# Shaping a nanobody against a bacterial cyclase

Picture a surface made of helices, with a charged loop beside them. That was the patch our nanobody covered on its target, a cyclase from Pseudomonadota. Nothing here was measured: every structure and every outcome was computed.

Here is the target: MTWRVDLIAQHIEVENRHLMNEMLATLADENPVRDEVAGRVYRGKDQVAARYAELWQAFPDFNVRPVRYTEQEGIVVMEAIYTGTHHGAYLGLPGSGKSFNVRLVNVFGFDDERIESETIYIDLAGQLRQLGITAIPRN

And here is the starting nanobody: QLQLVESGGGLVQAGGSMRLSCAASGTVILLEVGWHRQAPGKQRELVAKIRFFSTDYDDSVKGRFTISRDNTKNTVYLQMNSLKVEDTAVYYCAAVKIRNRDRPYWGQGTQVTVSS

Structure prediction before any mutation:
């Protein structure tokens, strides 16, 4: 196991435990999290923290389970199973009590010690279908 | 360079308790941190270590010593309970980075003396 994959595994474990300070400590200070499905970029620890606070309140059982890592030239691609139960506001909609189980792919970049970038691709169409969301409120 | 500063040592009676602190100049969750001790005339031995959420203890201290970490203060602690005269030693904090575990960093050590 390379140190990059080891760091990702630790990062995912603290995400699954909803440990904000520990999660942020694995990230570089200018860490962009690119949510390609939402078309959003979260730069720096304050914006990343706000993103995870929203996700964790929406899905108190938030969980990511890594299934495969592919590493080349200092980049790691993680394929994972992403699950949660919709108990709080998500995409402007109140909790539905429904659950999702979808795939995601994260592409990680690194500096000398920490995760420097993260690009997230999720099966949003699958997630929304499983949550019974047929329309997202505008703006 | 990563710097480690131990504190909290001193004299304590057998059966007593003491807490050692290891303040790090780096981010402690990115480190594997261990407490080692060296009694007079003996080799330095690992007592306890912490890496992320995993802890490990030498058999001689299990149930009596607890290693813990405060990530906001970048400090690792060793809580020592039910102390015995045999626990008398210089206690050292040591750390390795997850990227390069072959390069340990050491503190200066703190004396713990347990009197009968």
């Amino acid at each position: 196991m390379t140190w990059r994959v080891d760091l990702i595994a630790q990062h995912i474990e603290v995400e699954n435990r909803h440990l904000m300070n520990e999660m942020l400590a694995t990230l570089a200070d200018e860490n962009p999290v690119r949510d390609e499905v939402a078309g959003r970029v979260y730069r720096g620890k304050d914006q990343v923290a706000a993103r995870y606070a929203e996700l964790w309140q929406a899905f108190p059982d938030f969980n990511v389970r890594p299934v495969r890592y592919t590493e080349q030239e200092g980049i790691v691609v993680m394929e994972a199973i992403y699950t949660g139960t919709h108990h709080g506001a998500y995409l402007g909609l109140p909790g539905s009590g429904k659950s999702f189980n979808v795939r995601l792919v994260n592409v990680f970049g690194f500096d000398d010690e920490r995760i420097e970038s993260e690009t997230i691709y999720i099966d949003l169409a699958g997630q929304l279908r499983q949550l019974g969301i047929t329309a997202i409120p505008r703006n | 360079q990563l710097q480690l500063v131990e504190s909290g040592g001193g004299l304590v009676q057998a059966g007593g308790s003491m807490r050692l602190s290891c303040a790090a100049s780096g981010t402690v969750i990115l480190l594997e941190v261990g407490w080692h001790r060296q009694a007079p005339g003996k080799q330095r031995e690992l007592v306890a270590k912490i890496r992320f959420f995993s802890t490990d203890y030498d058999d001689s201290v299990k149930g009596r010593f607890t290693i813990s970490r405060d990530n906001t203060k970048n400090t690792v602690y060793l809580q020592m309970n039910s102390l015995k005269v045999e626990d008398t030693a210089v206690y050292y904090c040591a750390a390795v980075k997850i990227r390069n575990r072959d390069r340990p960093y050491w503190g200066q050590g703190t004396q713990v003396t347990v009197s009968s």

We number each chain sequentially, without an antibody scheme. In the binder's CDR1, T27 hydrogen-bonded to target R114, I29 rested on E22, and L30 on R114. In CDR2, R51 formed a salt bridge with target D6, while F52 and F53 lay around target V14. Framework N71 hydrogen-bonded to target E22. In CDR3, I98 touched target L7, and K97, R99 and R101 paired with the target acids E113, D112 and D6, respectively.

In each round, a script made replacements in the best binder so far, which we'll call the reference.

## Round 1: L30K, F53Q, K97E and R99F

Predicted affinity fell far below the reference, and the variant could not be placed reliably. K97E reversed the charge facing target E113, R99F removed the partner of target D112, and two hydrophobic contact residues turned polar. Any of these could have hurt, and the starting design stayed.

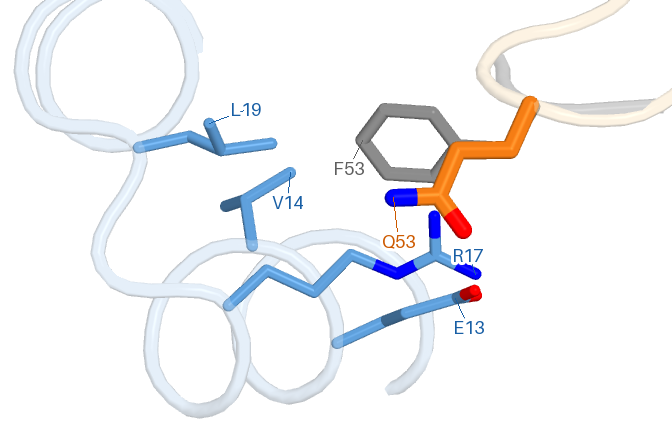
F53Q, laid onto the earlier pose, with the old side chain gray, the new one orange, and target E13, V14, R17 and L19 blue. Each close-up shows one of several predicted models, with close polar atoms joined by dashes; only those that persist from model to model count as bonds in the text.

## Round 2: R51W and S54K

Given this pair, the model expected improved binding. W51 traded the salt bridge to target D6 for packing against D6 and Q10, and K54 grazed Q10 where serine had made no steady contact. Nearby, F52 gained target T26, and I98 moved from target L7 to W3. The broad indole may have suited the helix face, though the replacements were not separated. Both were carried forward.

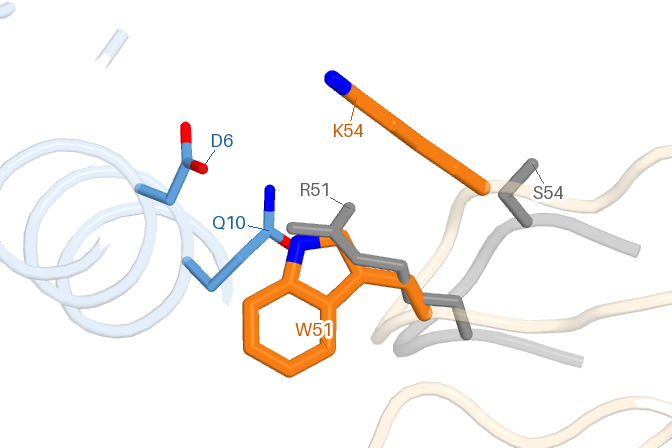
R51W and S54K beside target D6 and Q10.

## Round 3: L30F, F52Y, I98D and R99S

This variant was predicted to bind far less tightly than the reference, with no trustworthy pose. I98 and R99 had both leaned on target W3. Losing that cover, while adding an acid and removing a base near target D112, was one plausible cause.

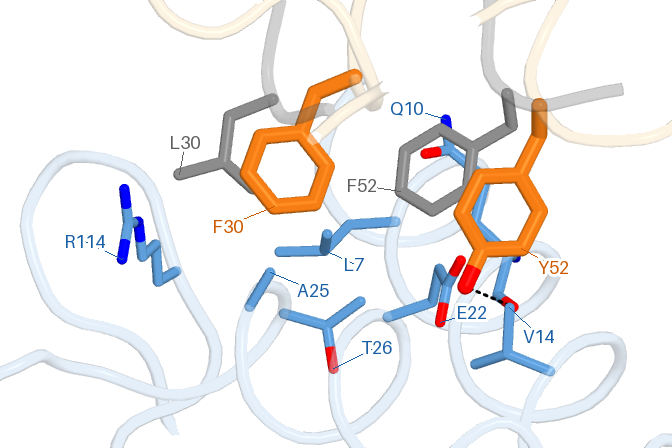
L30F and F52Y among target Q10, V14, T26 and R114.

## Round 4: L30H, W51N, F53W and R99F

The prediction flagged this set as probably much looser, and left its position uncertain. W51N removed the ring lying on target D6 and Q10, and phenylalanine could not keep the salt bridge to target D112. We could not divide the blame among the replacements.

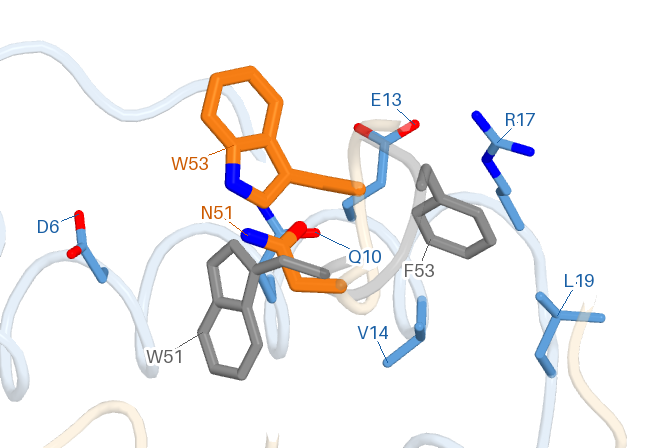
F53W and W51N, laid onto the earlier pose, near target D6, Q10, V14 and R17.

## Round 5: R99G

Computed affinity declined from the reference. Arginine had packed against target W3 and D112, holding the latter through both a salt bridge and a hydrogen bond to its backbone. Glycine only brushed them. This lone replacement suggested that length, positive charge or both mattered here, and R99 stayed.

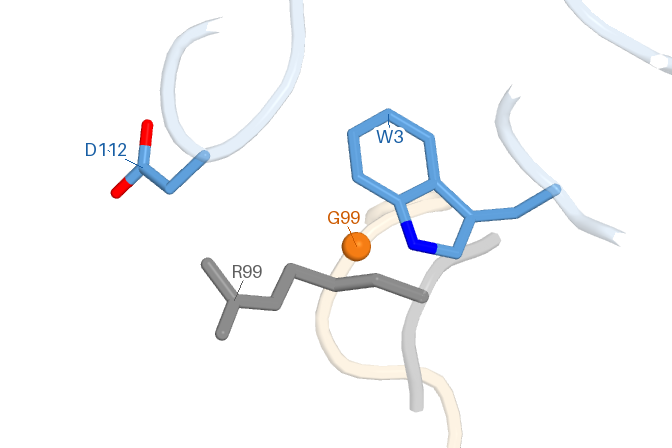
R99G facing target W3 and D112.

## Round 6: T27S, F52I, I98F and R101S

With these replacements, the model expected greatly diminished binding and offered no dependable complex. F52 had covered target Q10, V14 and T26, and R101 had paired with target D6. Losing the ring or the charge may have contributed, but neither was tested alone.

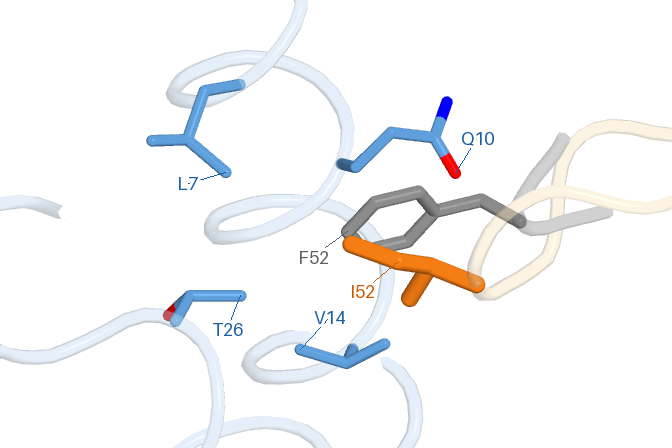
F52I near target L7, Q10, V14 and T26.

## Round 7: T27W

The T27W variant was expected to hold the target far more weakly. Threonine's hydrogen bond to target R114 gave way to tryptophan packing on A25, and binder I98 regained target L7. The new packing apparently could not offset the lost bond or the added bulk, so T27 remained.

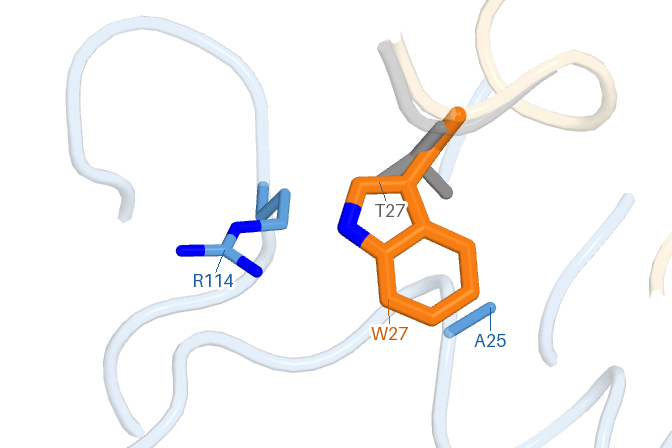
T27W with target A25 and R114.

## Round 8: L30Y, W51Y, I98K and R99Q

This combination came up as probably far looser, without a credible modelled pose. Position 51 stayed aromatic, but I98K put a charge where a hydrocarbon had met target W3, and R99Q neutralized the partner of target D112. Those remained suspects only.

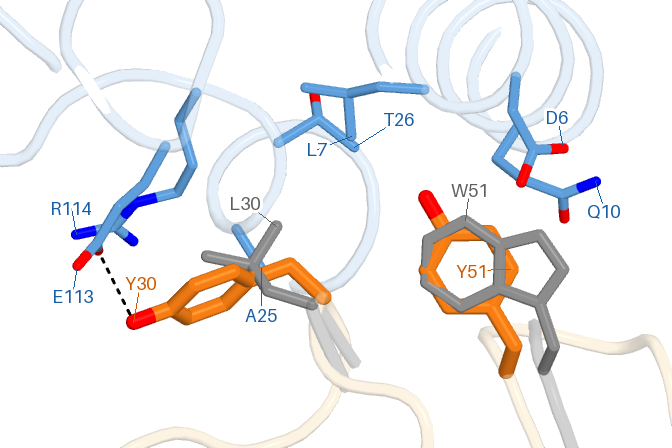
L30Y and W51Y among target D6, Q10, E113 and R114.

## Round 9: T27R, F53N, I98F and R101K

Predicted affinity dropped steeply, and no placement was convincing. T27R brought a positive charge to a position that had bonded with target R114, itself positive. F53N removed a ring resting on target E13, V14, R17 and L19. Repulsion and lost packing were both plausible.

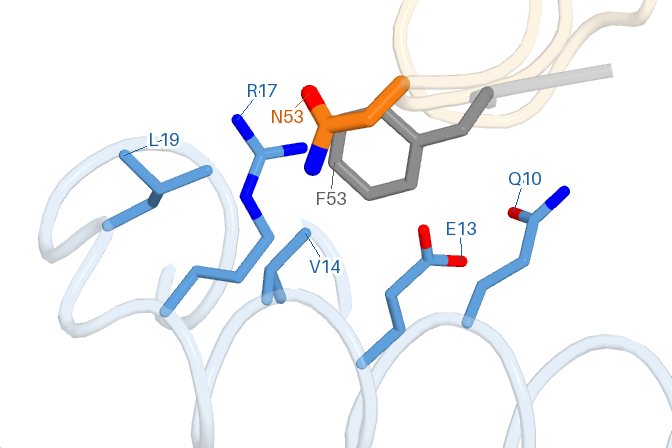
F53N beside target E13, V14, R17 and L19.

## Round 10: I29F, F52L, F53L and R99D

Given this set, the model expected much poorer binding and could not settle on a pose. Both CDR2 phenylalanines lost their flat faces around target V14, and R99D put an acid at the position that had paired with target D112. The reference was still the design from round 2.

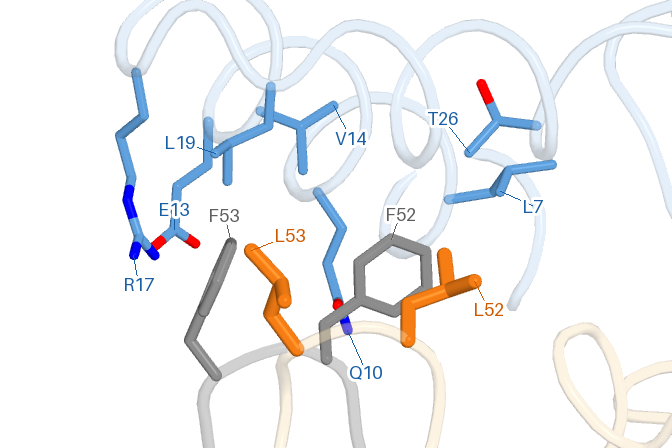
F53L and F52L near target Q10, V14, L19 and T26.

## Round 11: L30S

The L30S variant was predicted to bind more tightly, and it became the reference. Leucine had packed against target E113 and R114. Serine kept both contacts and added a hydrogen bond to E113, so a small hydroxyl seemed a better match for this charged loop.

Notice that the pose also shifted. Binder W51 gained target W3 and L7, and F52 also gained L7. Both stopped packing against target Q10, and binder I29 left target E22. The benefit may have come partly from this reseating of the rings on more hydrophobic surface.

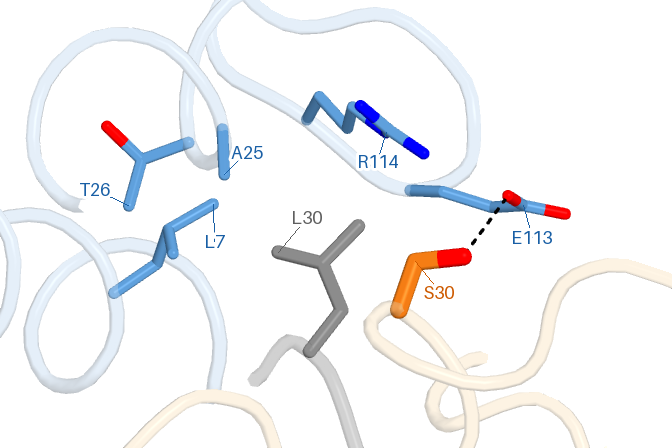
L30S with target L7, A25, T26, E113 and R114.

## Round 12: R99K

The prediction marked R99K as probably indistinguishable from the reference. Lysine kept the packing and salt bridge with target D112. It lost contact with target W3, but also avoided arginine's close approach to the like-charged target R4. Those effects may have cancelled, and the replacement was not adopted in this round.

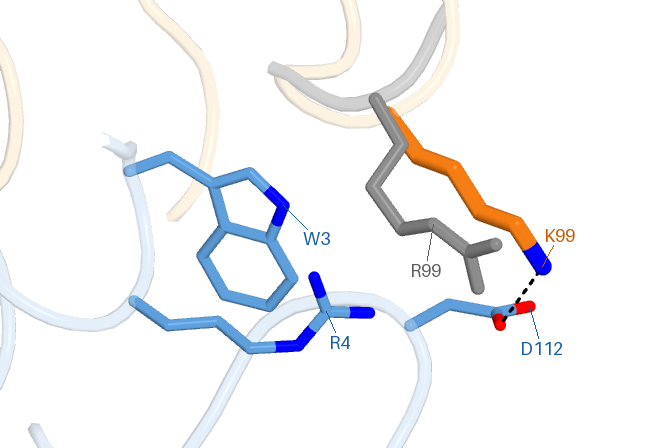
R99K beside target W3, R4 and D112.

## Round 13: I29Y, F52L, I98L and R99Y

Modelled affinity showed a large decline, with no reliable structure to explain it. I29 had only skimmed the target, but F52 had lain against target L7, T26 and R114, and R99 had paired with D112. Removing that ring and that charge together could have been costly.

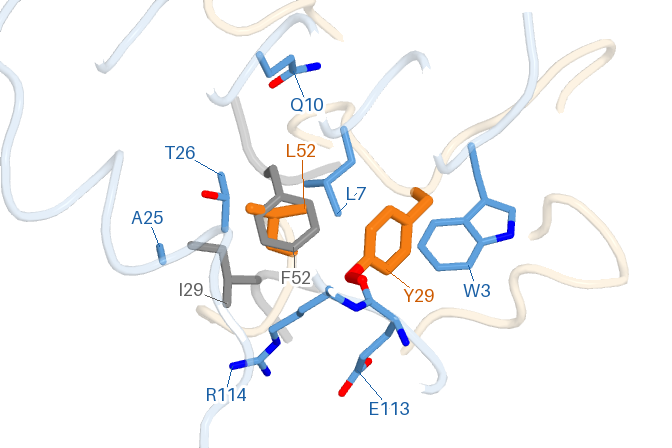
F52L and I29Y among target L7, A25, T26 and R114.

## Round 14: S30H and K54S

For this pair, the model expected diminished binding. Histidine kept the hydrogen bond and packing with target E113 but lost R114. Returning position 54 to serine preserved a backbone hydrogen bond with target Q10, yet removed the salt bridge that K54 by now made with target D6. Either loss could explain the result, and S30 and K54 stayed.

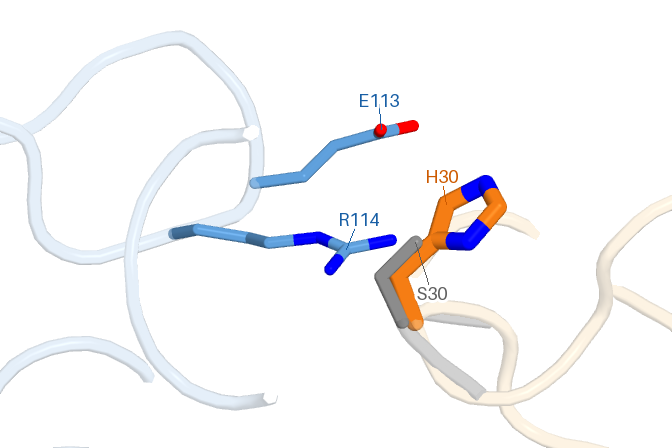
S30H facing target E113 and R114.

## Round 15: V96G, I98A, R99K and R101G

This variant was expected to bind more tightly than the reference, and all four replacements were kept. Positions 96 and 101 had no steady target contact just before or after the change. A98 only grazed target W3, where isoleucine had packed, while K99 kept the packing on W3 and D112 and the salt bridge to D112.

The new contacts came from an unchanged residue: binder K97 now lay against target D112 and E113 and formed a salt bridge with D112. Smaller neighbors may have let CDR3 settle against the acidic loop, but no single replacement could take the credit.

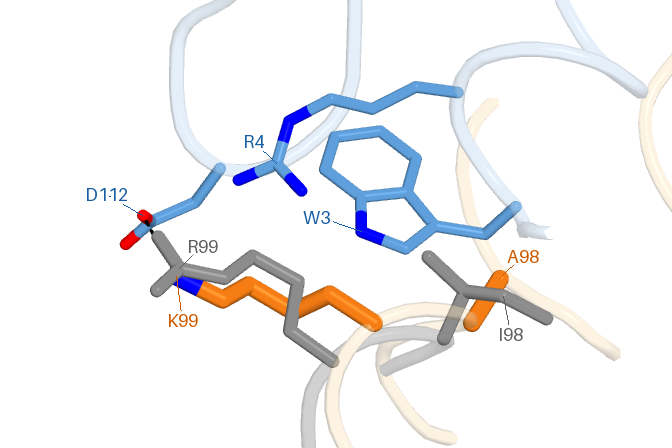
R99K and I98A near target W3, R4 and D112.

## Round 16: L31V and F52I

These two were flagged as probably far looser, and the computed pose was unreliable. L31 had made only glancing contact with target E113, whereas F52 had sat on target L7 and T26. A branched side chain may have filled that space poorly, though L31V could also have disturbed the binder's own loop. Neither was kept.

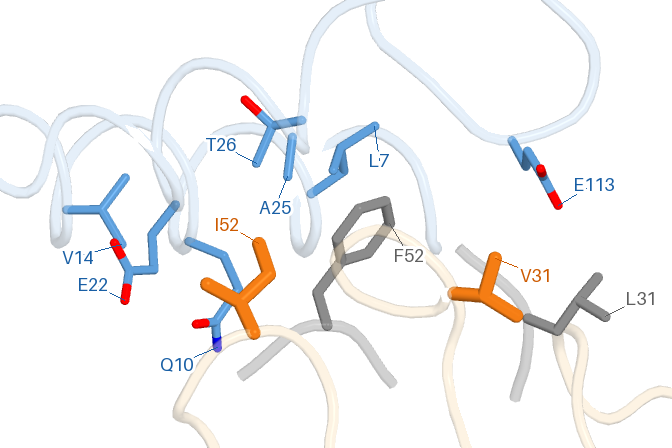
F52I and L31V among target L7, T26 and E113.

## Round 17: F53I

Predicted affinity declined from the reference. The backbone hydrogen bond with target Q10 survived, but packing moved from target V14, E22 and T26 to Q10, E13 and V14. Binder I29 and F52 gained target A25, and K54 gained packing on Q10. Those additions apparently did not replace the ring's reach toward E22 and T26, so F53 stayed.

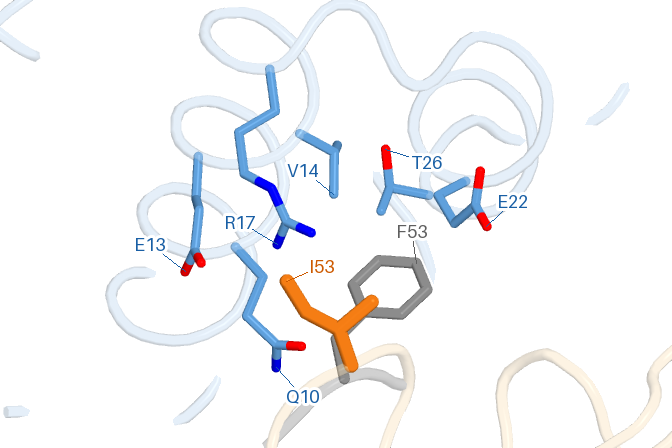
F53I with target Q10, E13, V14, E22 and T26.

## The resulting design and what the target favored

The best design overall came from round 15. It carried L30S, R51W, S54K, V96G, I98A, R99K and R101G, had a confidently modelled interface, and was predicted to bind far better than the start.

Here is its sequence: QLQLVESGGGLVQAGGSMRLSCAASGTVISLEVGWHRQAPGKQRELVAKIWFFKTDYDDSVKGRFTISRDNTKNTVYLQMNSLKVEDTAVYYCAAGKAKNGDRPYWGQGTQVTVSS

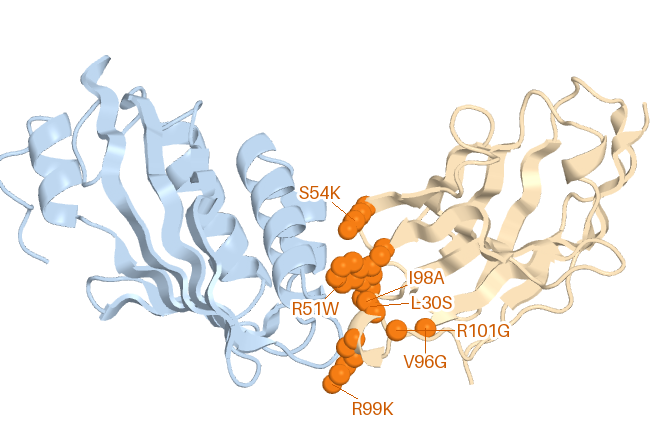
The whole final complex, with the target pale blue, the binder pale orange, and side chains that differ from the start as orange spheres.

So what did this target want? On the helices, the predictions favored a run of binder aromatics: W51 against target W3, D6 and L7, F52 against L7 and T26, and F53 across V14, E22 and T26. Backbone hydrogen bonds tied that stretch to target Q10. Opposite the acids they favored positive side chains, with K54 at target D6, and K97 and either lysine or arginine at 99 at target D112. At binder position 30 they favored a small hydrogen-bonding serine beside target E113 and R114.

The predictions argued against tryptophan at 27, glycine at 99 and isoleucine at 53, each tested alone. Every variant that replaced F52 also fared badly, though always with other changes alongside. The favored binder kept its rings on the helices and its positive charges on the acids, and did without bulk at positions 96, 98 and 101.